# Designing a minibinder against a DUF2325 domain

The target was a bacterial DUF2325 domain-containing protein.

Target sequence: MSVAILGGMDRLKSYYVKQGRDLGFSNVKVFSRKFPDMVKRLKSYGGIVICTKNVAHTMVEGTVRMAQVNGIPIARTHSNSVSAMKECMKKMSN

Starting minibinder sequence: SRAEAEEKVRRIYNFARKVLNSGDSPKGDKESTREQLRELIEQYKGSSSPKVQKYLRLFEKLLA

Computed backbone of the complex, before any changes:
């Protein structure tokens, strides 16, 4: 199962990825910048973590709605920390 | 496919159980998760899979 992380700090990306792989996810992708059709690409992930500190409200709302419709686990955090991302991803792991 | 539907409802159930039974999950996560369960119940209510139907009953228990 793949997990997508929206937001976070660029300098922490490798640590987020390591934590997700240690939890057993086959792929962890960090989306730290907005790009066209982002919500459509997110449909291919088995779980989504959003750092609400770094992500525009309209993007949060759109992603949450897409995840609801497609049955994708989605969790929010206010923190950029590696431990906060890990805790969100743990809810999605087996 | 049947196997994909069974895996999806299993994963959502395990996730929803952790979110809804946690005292420290954000309020927005709890509400979006409840809506997610409701939508999956509607989507799969006609499924012929016994495993899917079992998970839909478990979703209903989480929502009660």
């Amino acid at each position: 199962m793949s997990v997508a992380i929206l937001g976070g700090m660029d300098r922490l990306k490798s640590y987020y990825v390591k934590q997700g792989r240690d939890l057993g996810f086959s792929n962890v992708k960090v989306f730290s910048r907005k790009f066209p059709d982002m919500v459509k690409r997110l449909k291919s992930y088995g779980g989504i973590v959003i750092c609400t500190k770094n992500v525009a409200h309209t993007m949060v709302e759109g992603t949450v709605r897409m995840a609801q419709v497609n049955g994708i686990p989605i969790a929010r955090t206010h923190s950029n920390s590696v431990s906060a991302m890990k805790e969100c991803m743990k809810k999605m792991s087996n | 496919s049947r196997a994909e539907a069974e895996e999806k409802v299993r994963r959502i159930y395990n996730f929803a159980r952790k979110v809804l039974n946690s005292g420290d999950s954000p309020k927005g996560d709890k509400e979006s998760t409840r809506e997610q369960l409701r939508e999956l119940i509607e989507q799969y209510k006609g499924s012929s899979s016994p495993k899917v139907q079992k998970y839909l009953r478990l979703f209903e228990k989480l929502l009660a």

All structures and binding effects here are model predictions, and experiments might show something different.

## 1. Positions 35 and 40

The binder's second helix received arginine in place of Glu35 and phenylalanine in place of Leu40, a pair predicted to weaken binding. Glu35 had rested against target Gln68, and Leu40 against target Gly71. The mutant had no reliable pose, so any harm from charge reversal or added bulk was conjectural. The starting design remained the parent sequence.

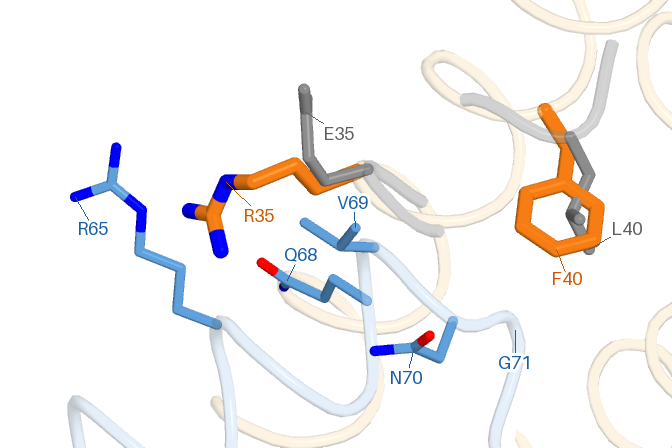
Phe40 and Arg35 near target Arg65, Gln68 and Gly71, with old side chains gray, new ones orange and target residues blue. The close-ups each come from a single predicted structure, whose polar contacts are dashed; the text goes by what most predictions agree on, which may be fewer bonds.

## 2. Positions 12, 18, 29 and 35

Leucine in place of Ile12, isoleucine in place of Lys18, threonine in place of Asp29 and leucine in place of Glu35 ranked far lower. No convincing complex emerged. Three charged side chains disappeared together, including Asp29, which had formed a salt bridge with target Arg76 and hydrogen-bonded to its backbone.

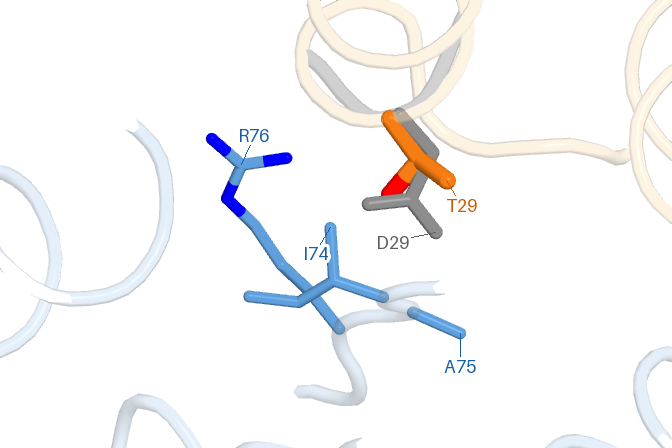
Thr29, overlaid on the parent pose, near target Ile74, Ala75 and Arg76.

## 3. Positions 8, 12 and 40

With leucine in place of Lys8, serine in place of Ile12 and isoleucine in place of Leu40, the design was expected to be a weaker binder. Its placement was uncertain. Ile12, in the first helix, had covered target Gly71, Ile72 and Pro73, a patch that small, polar serine probably could not cover as well.

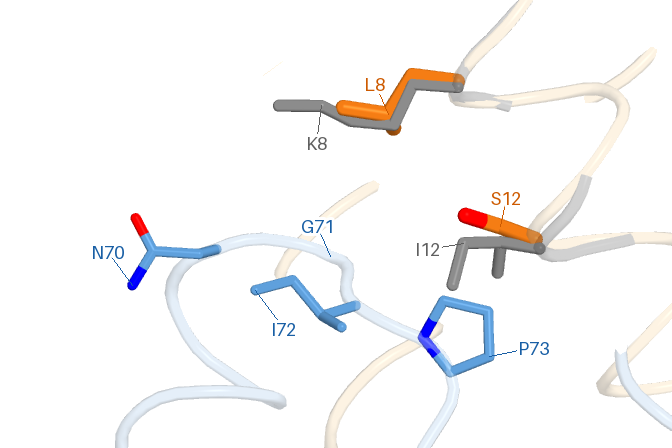
Ser12 and Leu8, overlaid on the parent pose, near target Asn70 through Pro73.

## 4. Positions 12, 15, 18 and 32

This step combined leucine in place of Ile12, tryptophan in place of Phe15, aspartate in place of Lys18 and asparagine in place of Ser32. The calculation strongly disfavored it and gave no dependable pose. Phe15 had nestled against target Pro73, Ile74, Ala75, Lys91 and Met92, where a larger ring may have fitted poorly.

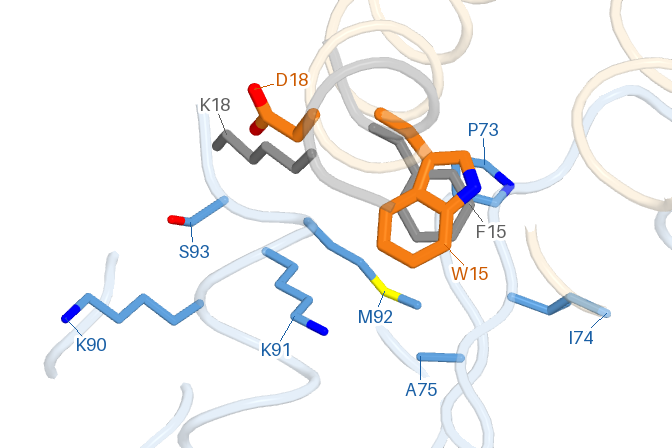
Trp15 and Asp18 near target Pro73 through Ala75 and Lys90 through Ser93.

## 5. Positions 12, 26 and 36

Leucine in place of Ile12, asparagine in place of Pro26 and arginine in place of Gln36 were predicted to be highly deleterious. Gln36 had hydrogen-bonded to the backbone of target Ala67 and Ile72, while loop residue Pro26 only grazed target Arg76. Arginine may have crowded the interface, but no trustworthy pose was available to check.

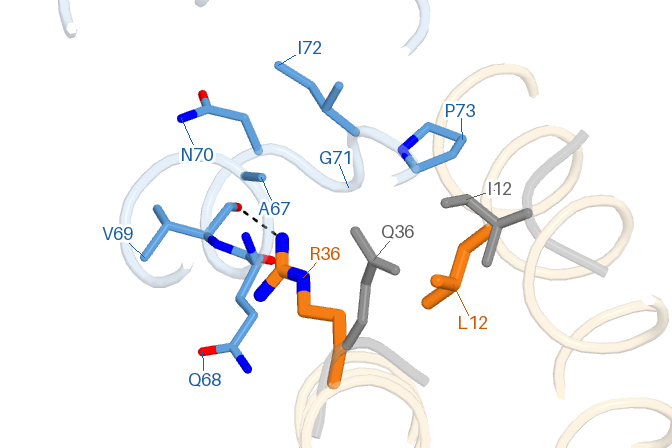
Arg36 and Leu12 near target Ala67 through Pro73.

## 6. Positions 18, 29, 35 and 39

A much lower ranking followed from valine in place of Lys18, glutamate in place of Asp29, lysine in place of Glu35 and aspartate in place of Glu39. The binding mode was unresolved. Both acid swaps kept the charge but altered its reach, possibly straining the salt bridges from Asp29 to target Arg76 and from Glu39 to target Arg65.

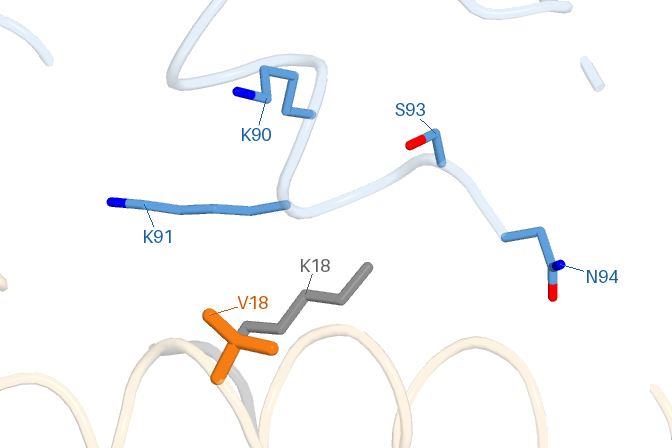
Val18, overlaid on the parent pose, near target Lys91 and Ser93.

## 7. Positions 29, 32, 36 and 59

Leucine in place of Asp29, threonine in place of Ser32, valine in place of Gln36 and isoleucine in place of Phe59 were predicted to weaken binding greatly. No credible pose resulted. Threonine and valine, both branched near the backbone, tend to destabilize helices. Phe59, in the third helix, had lacked steady target contact.

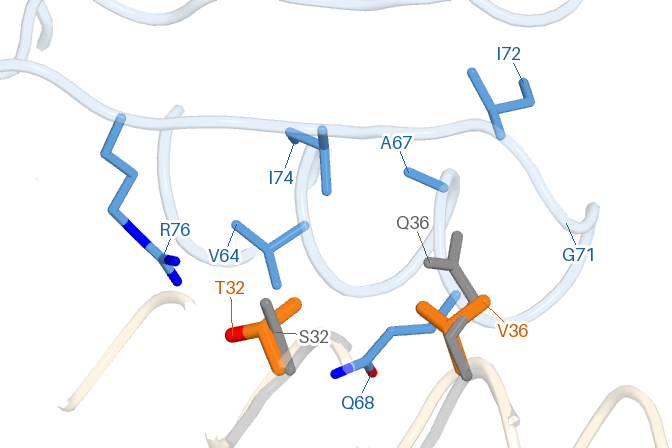
Val36 and Thr32, overlaid on the parent pose, near target Ala67, Gln68 and Arg76.

## 8. Positions 32, 33, 36 and 43

The second helix took aspartate in place of Ser32, valine in place of Thr33, glycine in place of Gln36 and arginine in place of Gln43. This was expected to be a far stronger binder and became the parent sequence.

Asp32 kept the hydrogen bond from its backbone to target Gln68, while adding contact with target Val64 and a salt bridge to target Arg76. Arg43 lay against target Val69 and hydrogen-bonded to its backbone, where glutamine had made only glancing contact. Gly36 gave up glutamine's hydrogen bonds, perhaps letting the helix settle more comfortably. Position 33 had no steady target contact before or after.

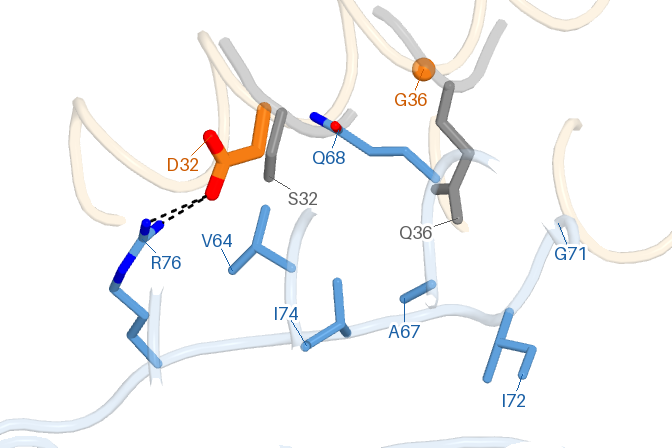
Asp32 and Gly36 near target Val64, Ala67, Gln68 and Arg76.

## 9. Positions 11, 15 and 28

Histidine in place of Arg11, tyrosine in place of Phe15 and valine in place of Gly28 ranked far below the parent sequence, without a settled pose. Arg11 had touched target Met1 and Pro73 and hydrogen-bonded to the backbone of target Gly46. Histidine may have been too short for that, and tyrosine added a hydroxyl at a largely nonpolar site.

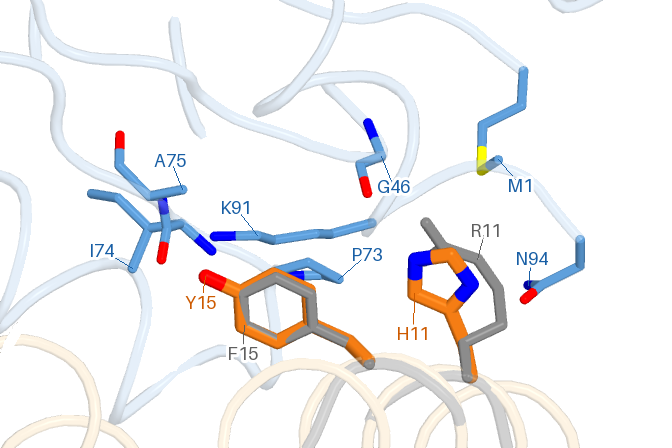
Tyr15 and His11, overlaid on the parent pose, near target Met1, Gly46, Pro73 and Lys91.

## 10. Positions 18 and 39

Tryptophan in place of Lys18 and aspartate in place of Glu39 were heavily disfavored by the calculation, which could not place the binder reliably. Lys18 had lain along target Lys91 and hydrogen-bonded to the backbone of target Ser93. A rigid ring seemed a poor substitute, although the shorter acid might equally have missed target Arg65.

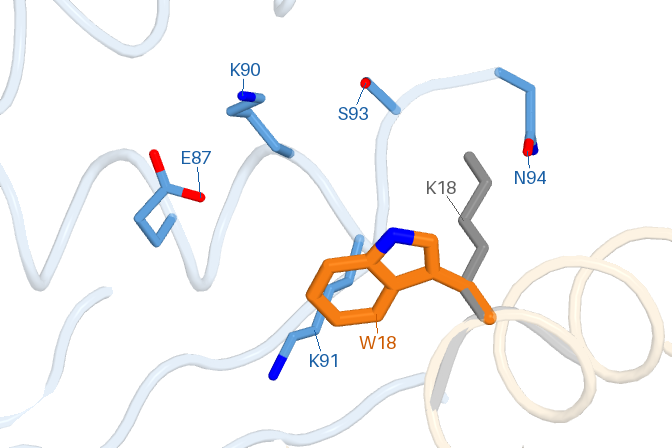
Trp18, overlaid on the parent pose, near target Lys90, Lys91 and Ser93.

## 11. Positions 11, 12, 18 and 29

The mutations were histidine in place of Arg11, methionine in place of Ile12, valine in place of Lys18 and tyrosine in place of Asp29. Together they were predicted to be very deleterious. Three side chains with polar contacts to the target changed at once, and the uncertain pose left their separate effects unknown.

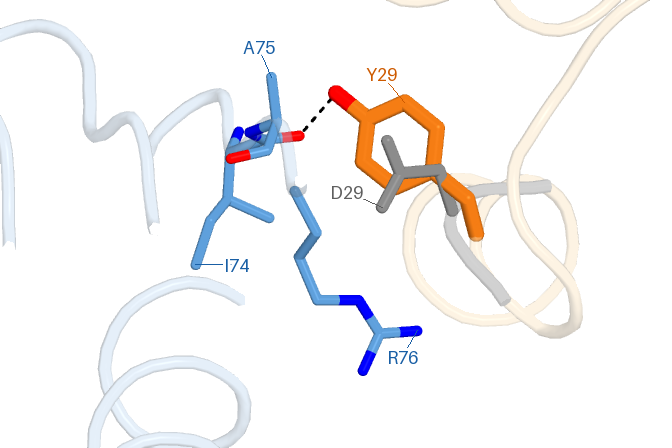
Tyr29 near target Ile74, Ala75 and Arg76.

## 12. Positions 8, 25, 36 and 39

Phenylalanine in place of Lys8, glutamate in place of Ser25, leucine in place of Gly36 and glutamine in place of Glu39 ranked much lower. No clear binding mode appeared. Lys8 had hydrogen-bonded to the backbone of target Asn70, and Ser25 to target Lys91. Phenylalanine's ring could not donate such a bond, and leucine refilled the space glycine had opened.

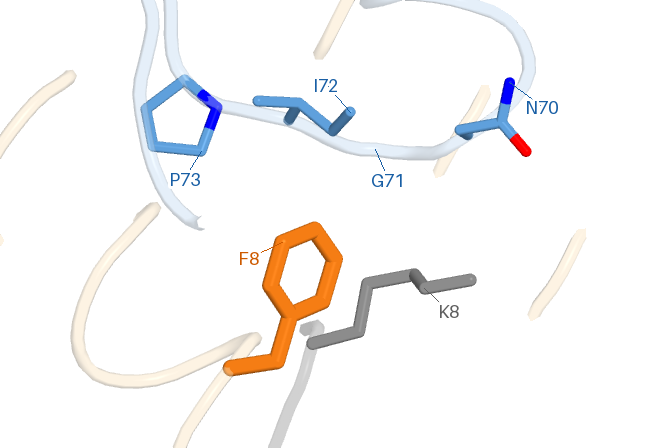
Phe8 near target Asn70 through Pro73.

## 13. Positions 8, 10, 14 and 32

Asparagine in place of Lys8, histidine in place of Arg10, lysine in place of Asn14 and isoleucine in place of Asp32 gave what was expected to be a far weaker binder. Its pose was doubtful. Arg10 and Asn14 had only brushed target Asn94, so losing Asp32's charge opposite target Arg76 seemed a likelier cause.

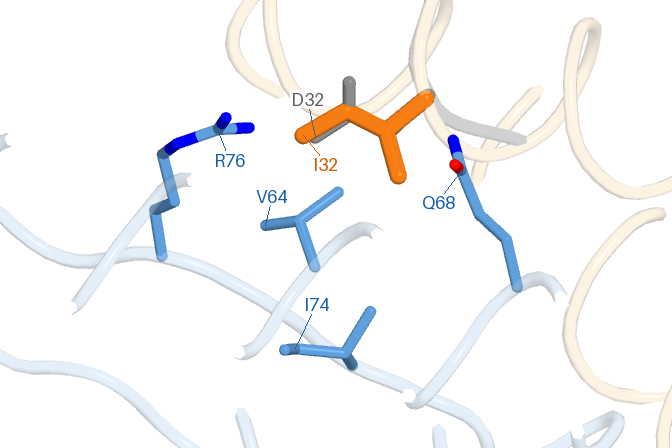
Ile32, overlaid on the parent pose, near target Val64, Gln68 and Arg76.

## 14. Positions 12 and 22

Methionine in place of Ile12 and aspartate in place of Ser22 were predicted to be beneficial, and both entered the parent sequence. Met12 covered the same target residues as isoleucine, Gly71 through Pro73. In the loop, Ser22 had made no lasting contact, whereas Asp22 formed a salt bridge with target Lys91. That new pairing plausibly explained the gain, though neither mutation was tested alone.

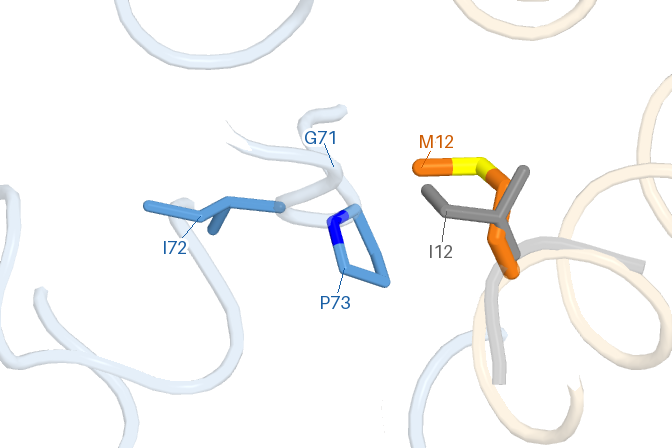
Met12 near target Gly71, Ile72 and Pro73.

## 15. Positions 32 and 36

Serine in place of Asp32 and glutamine in place of Gly36, both starting residues, were predicted to weaken binding sharply. Gln36 regained its hydrogen bonds to the backbone of target Ala67 and Ile72. Ser32, however, offered target Arg76 only a hydrogen bond and lost contact with target Val64 and Gln68. Elsewhere, Lys8 stopped packing against target Asn70 and Gly71, and Glu35 against target Gln68.

Because Val33 and Arg43 stayed, this step showed that the calculation favored Asp32 and Gly36 as a pair, without separating the two. The parent sequence kept both.

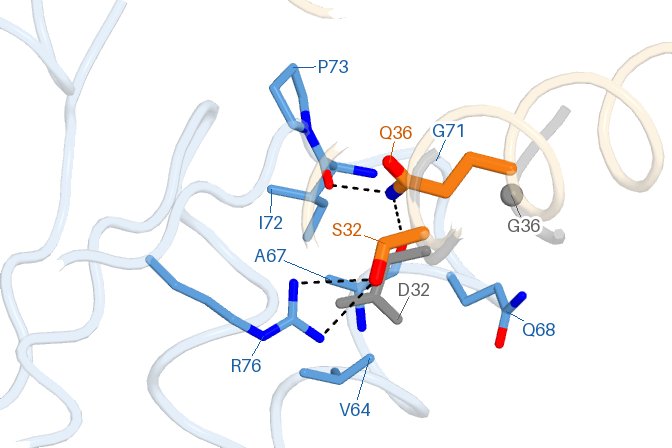
Gln36 and Ser32 near target Val64, Ala67, Gln68, Ile72 and Arg76.

## 16. Positions 11, 32 and 43

The calculation strongly disfavored serine in place of Arg11, glutamate in place of Asp32 and lysine in place of Arg43, finding no secure pose. Serine probably could not reach target Met1. The other mutations conserved charge but changed the geometry presented to target Arg76 and the backbone of target Val69.

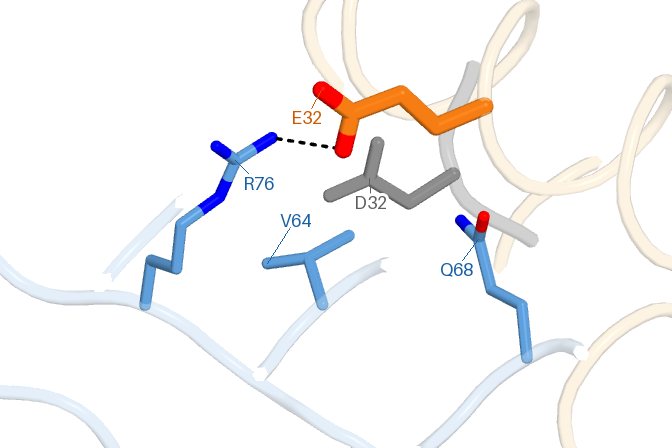
Glu32 near target Val64, Gln68 and Arg76.

## 17. Positions 15 and 35

With leucine in place of Phe15 and arginine in place of Glu35, the design ranked far lower and lacked a reliable pose. Leucine may have underfilled the site between target Pro73 and Met92. Yet Arg35 had also appeared in the lower-ranked design of step 1, so either mutation could have been responsible.

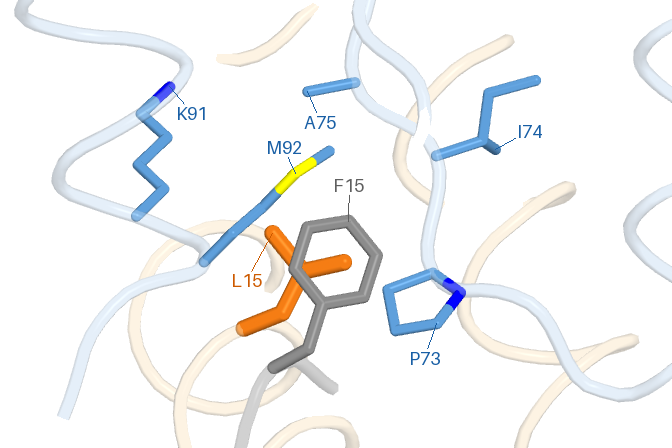
Leu15 near target Pro73, Ile74, Lys91 and Met92.

## 18. Positions 18, 29 and 35

Glutamine in place of Lys18, asparagine in place of Asp29 and asparagine in place of Glu35 were predicted to strengthen binding, and all were carried forward. Gln18 still lay along target Lys91 and hydrogen-bonded to that residue's backbone instead of target Ser93's, perhaps also easing repulsion between lysines. Asn29 lost the salt bridge but kept its packing on target Ala75 and Arg76 and its bond to the latter's backbone. Asn35 only skimmed target Gln68.

Elsewhere, Arg11 gained hydrogen bonds to the backbone of target Gly46 and Met92, and Asn14 to that of target Asn94. The bonds from Ser25 to target Lys91 and from Gly28 to target Arg76 disappeared.

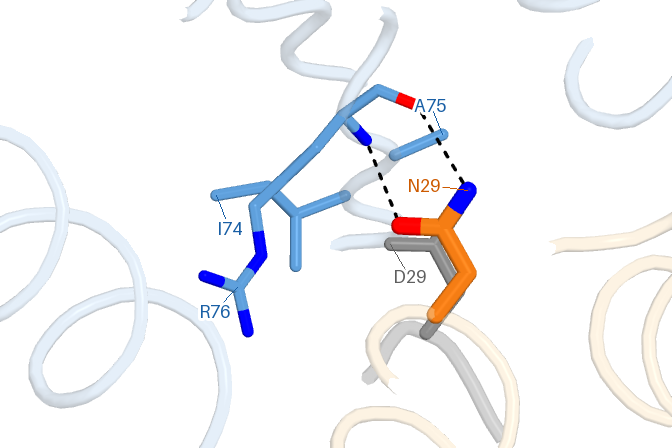
Asn29 near target Ile74, Ala75 and Arg76.

## 19. Positions 29 and 32

Tryptophan in place of Asn29 and threonine in place of Asp32 were predicted to be severely deleterious, with no believable pose. Both original residues had engaged target Arg76. The mutations removed the acid facing it and introduced a bulky ring where a compact side chain had fitted.

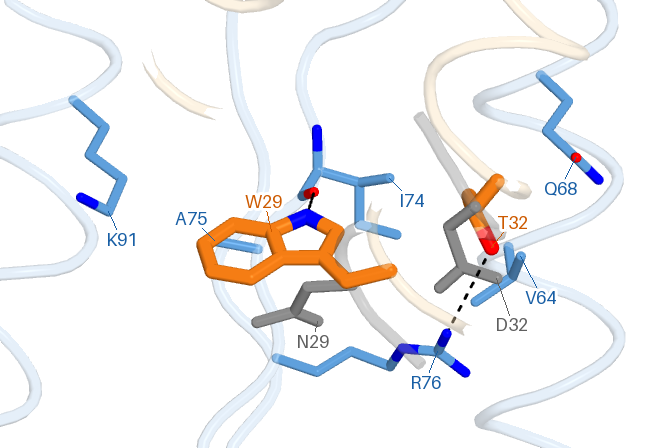
Trp29 and Thr32 near target Val64, Gln68, Ala75 and Arg76.

## What the predictions favor

The best design came from step 18. It ranked far above the start and had a confidently predicted interface.

Final minibinder sequence: SRAEAEEKVRRMYNFARQVLNDGDSPKGNKEDVRNGLRELIERYKGSSSPKVQKYLRLFEKLLA

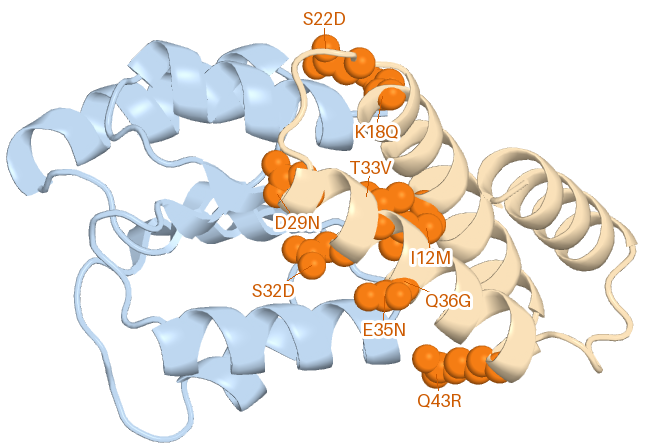
The final complex, with the target pale blue, the binder pale orange and side chains differing from the start as orange spheres.

The predictions favored nonpolar cover over target Gly71 through Ile74 and Met92, supplied by binder Met12, Phe15 and Leu40. Around it, they favored hydrogen-bond donors for the target backbone: binder Lys8 at target Asn70, Arg11 at Gly46 and Met92, Arg10 and Asn14 at Asn94, Gln18 at Lys91, and Arg43 at Val69.

Short acids suited two positive target residues, with binder Asp32 facing Arg76 and Asp22 facing Lys91. Binder position 29 suited a compact polar residue and did not require a charge. Glycine at binder position 36 was favored alongside Asp32, despite making fewer contacts than glutamine.

Lower-ranked designs replaced binder Phe15, Arg11 or Asp32, shortened Glu39, put hydrophobic residues at 18 or 29, or refilled position 36. These mutations always came in combinations, so they are patterns to avoid provisionally rather than individually established penalties.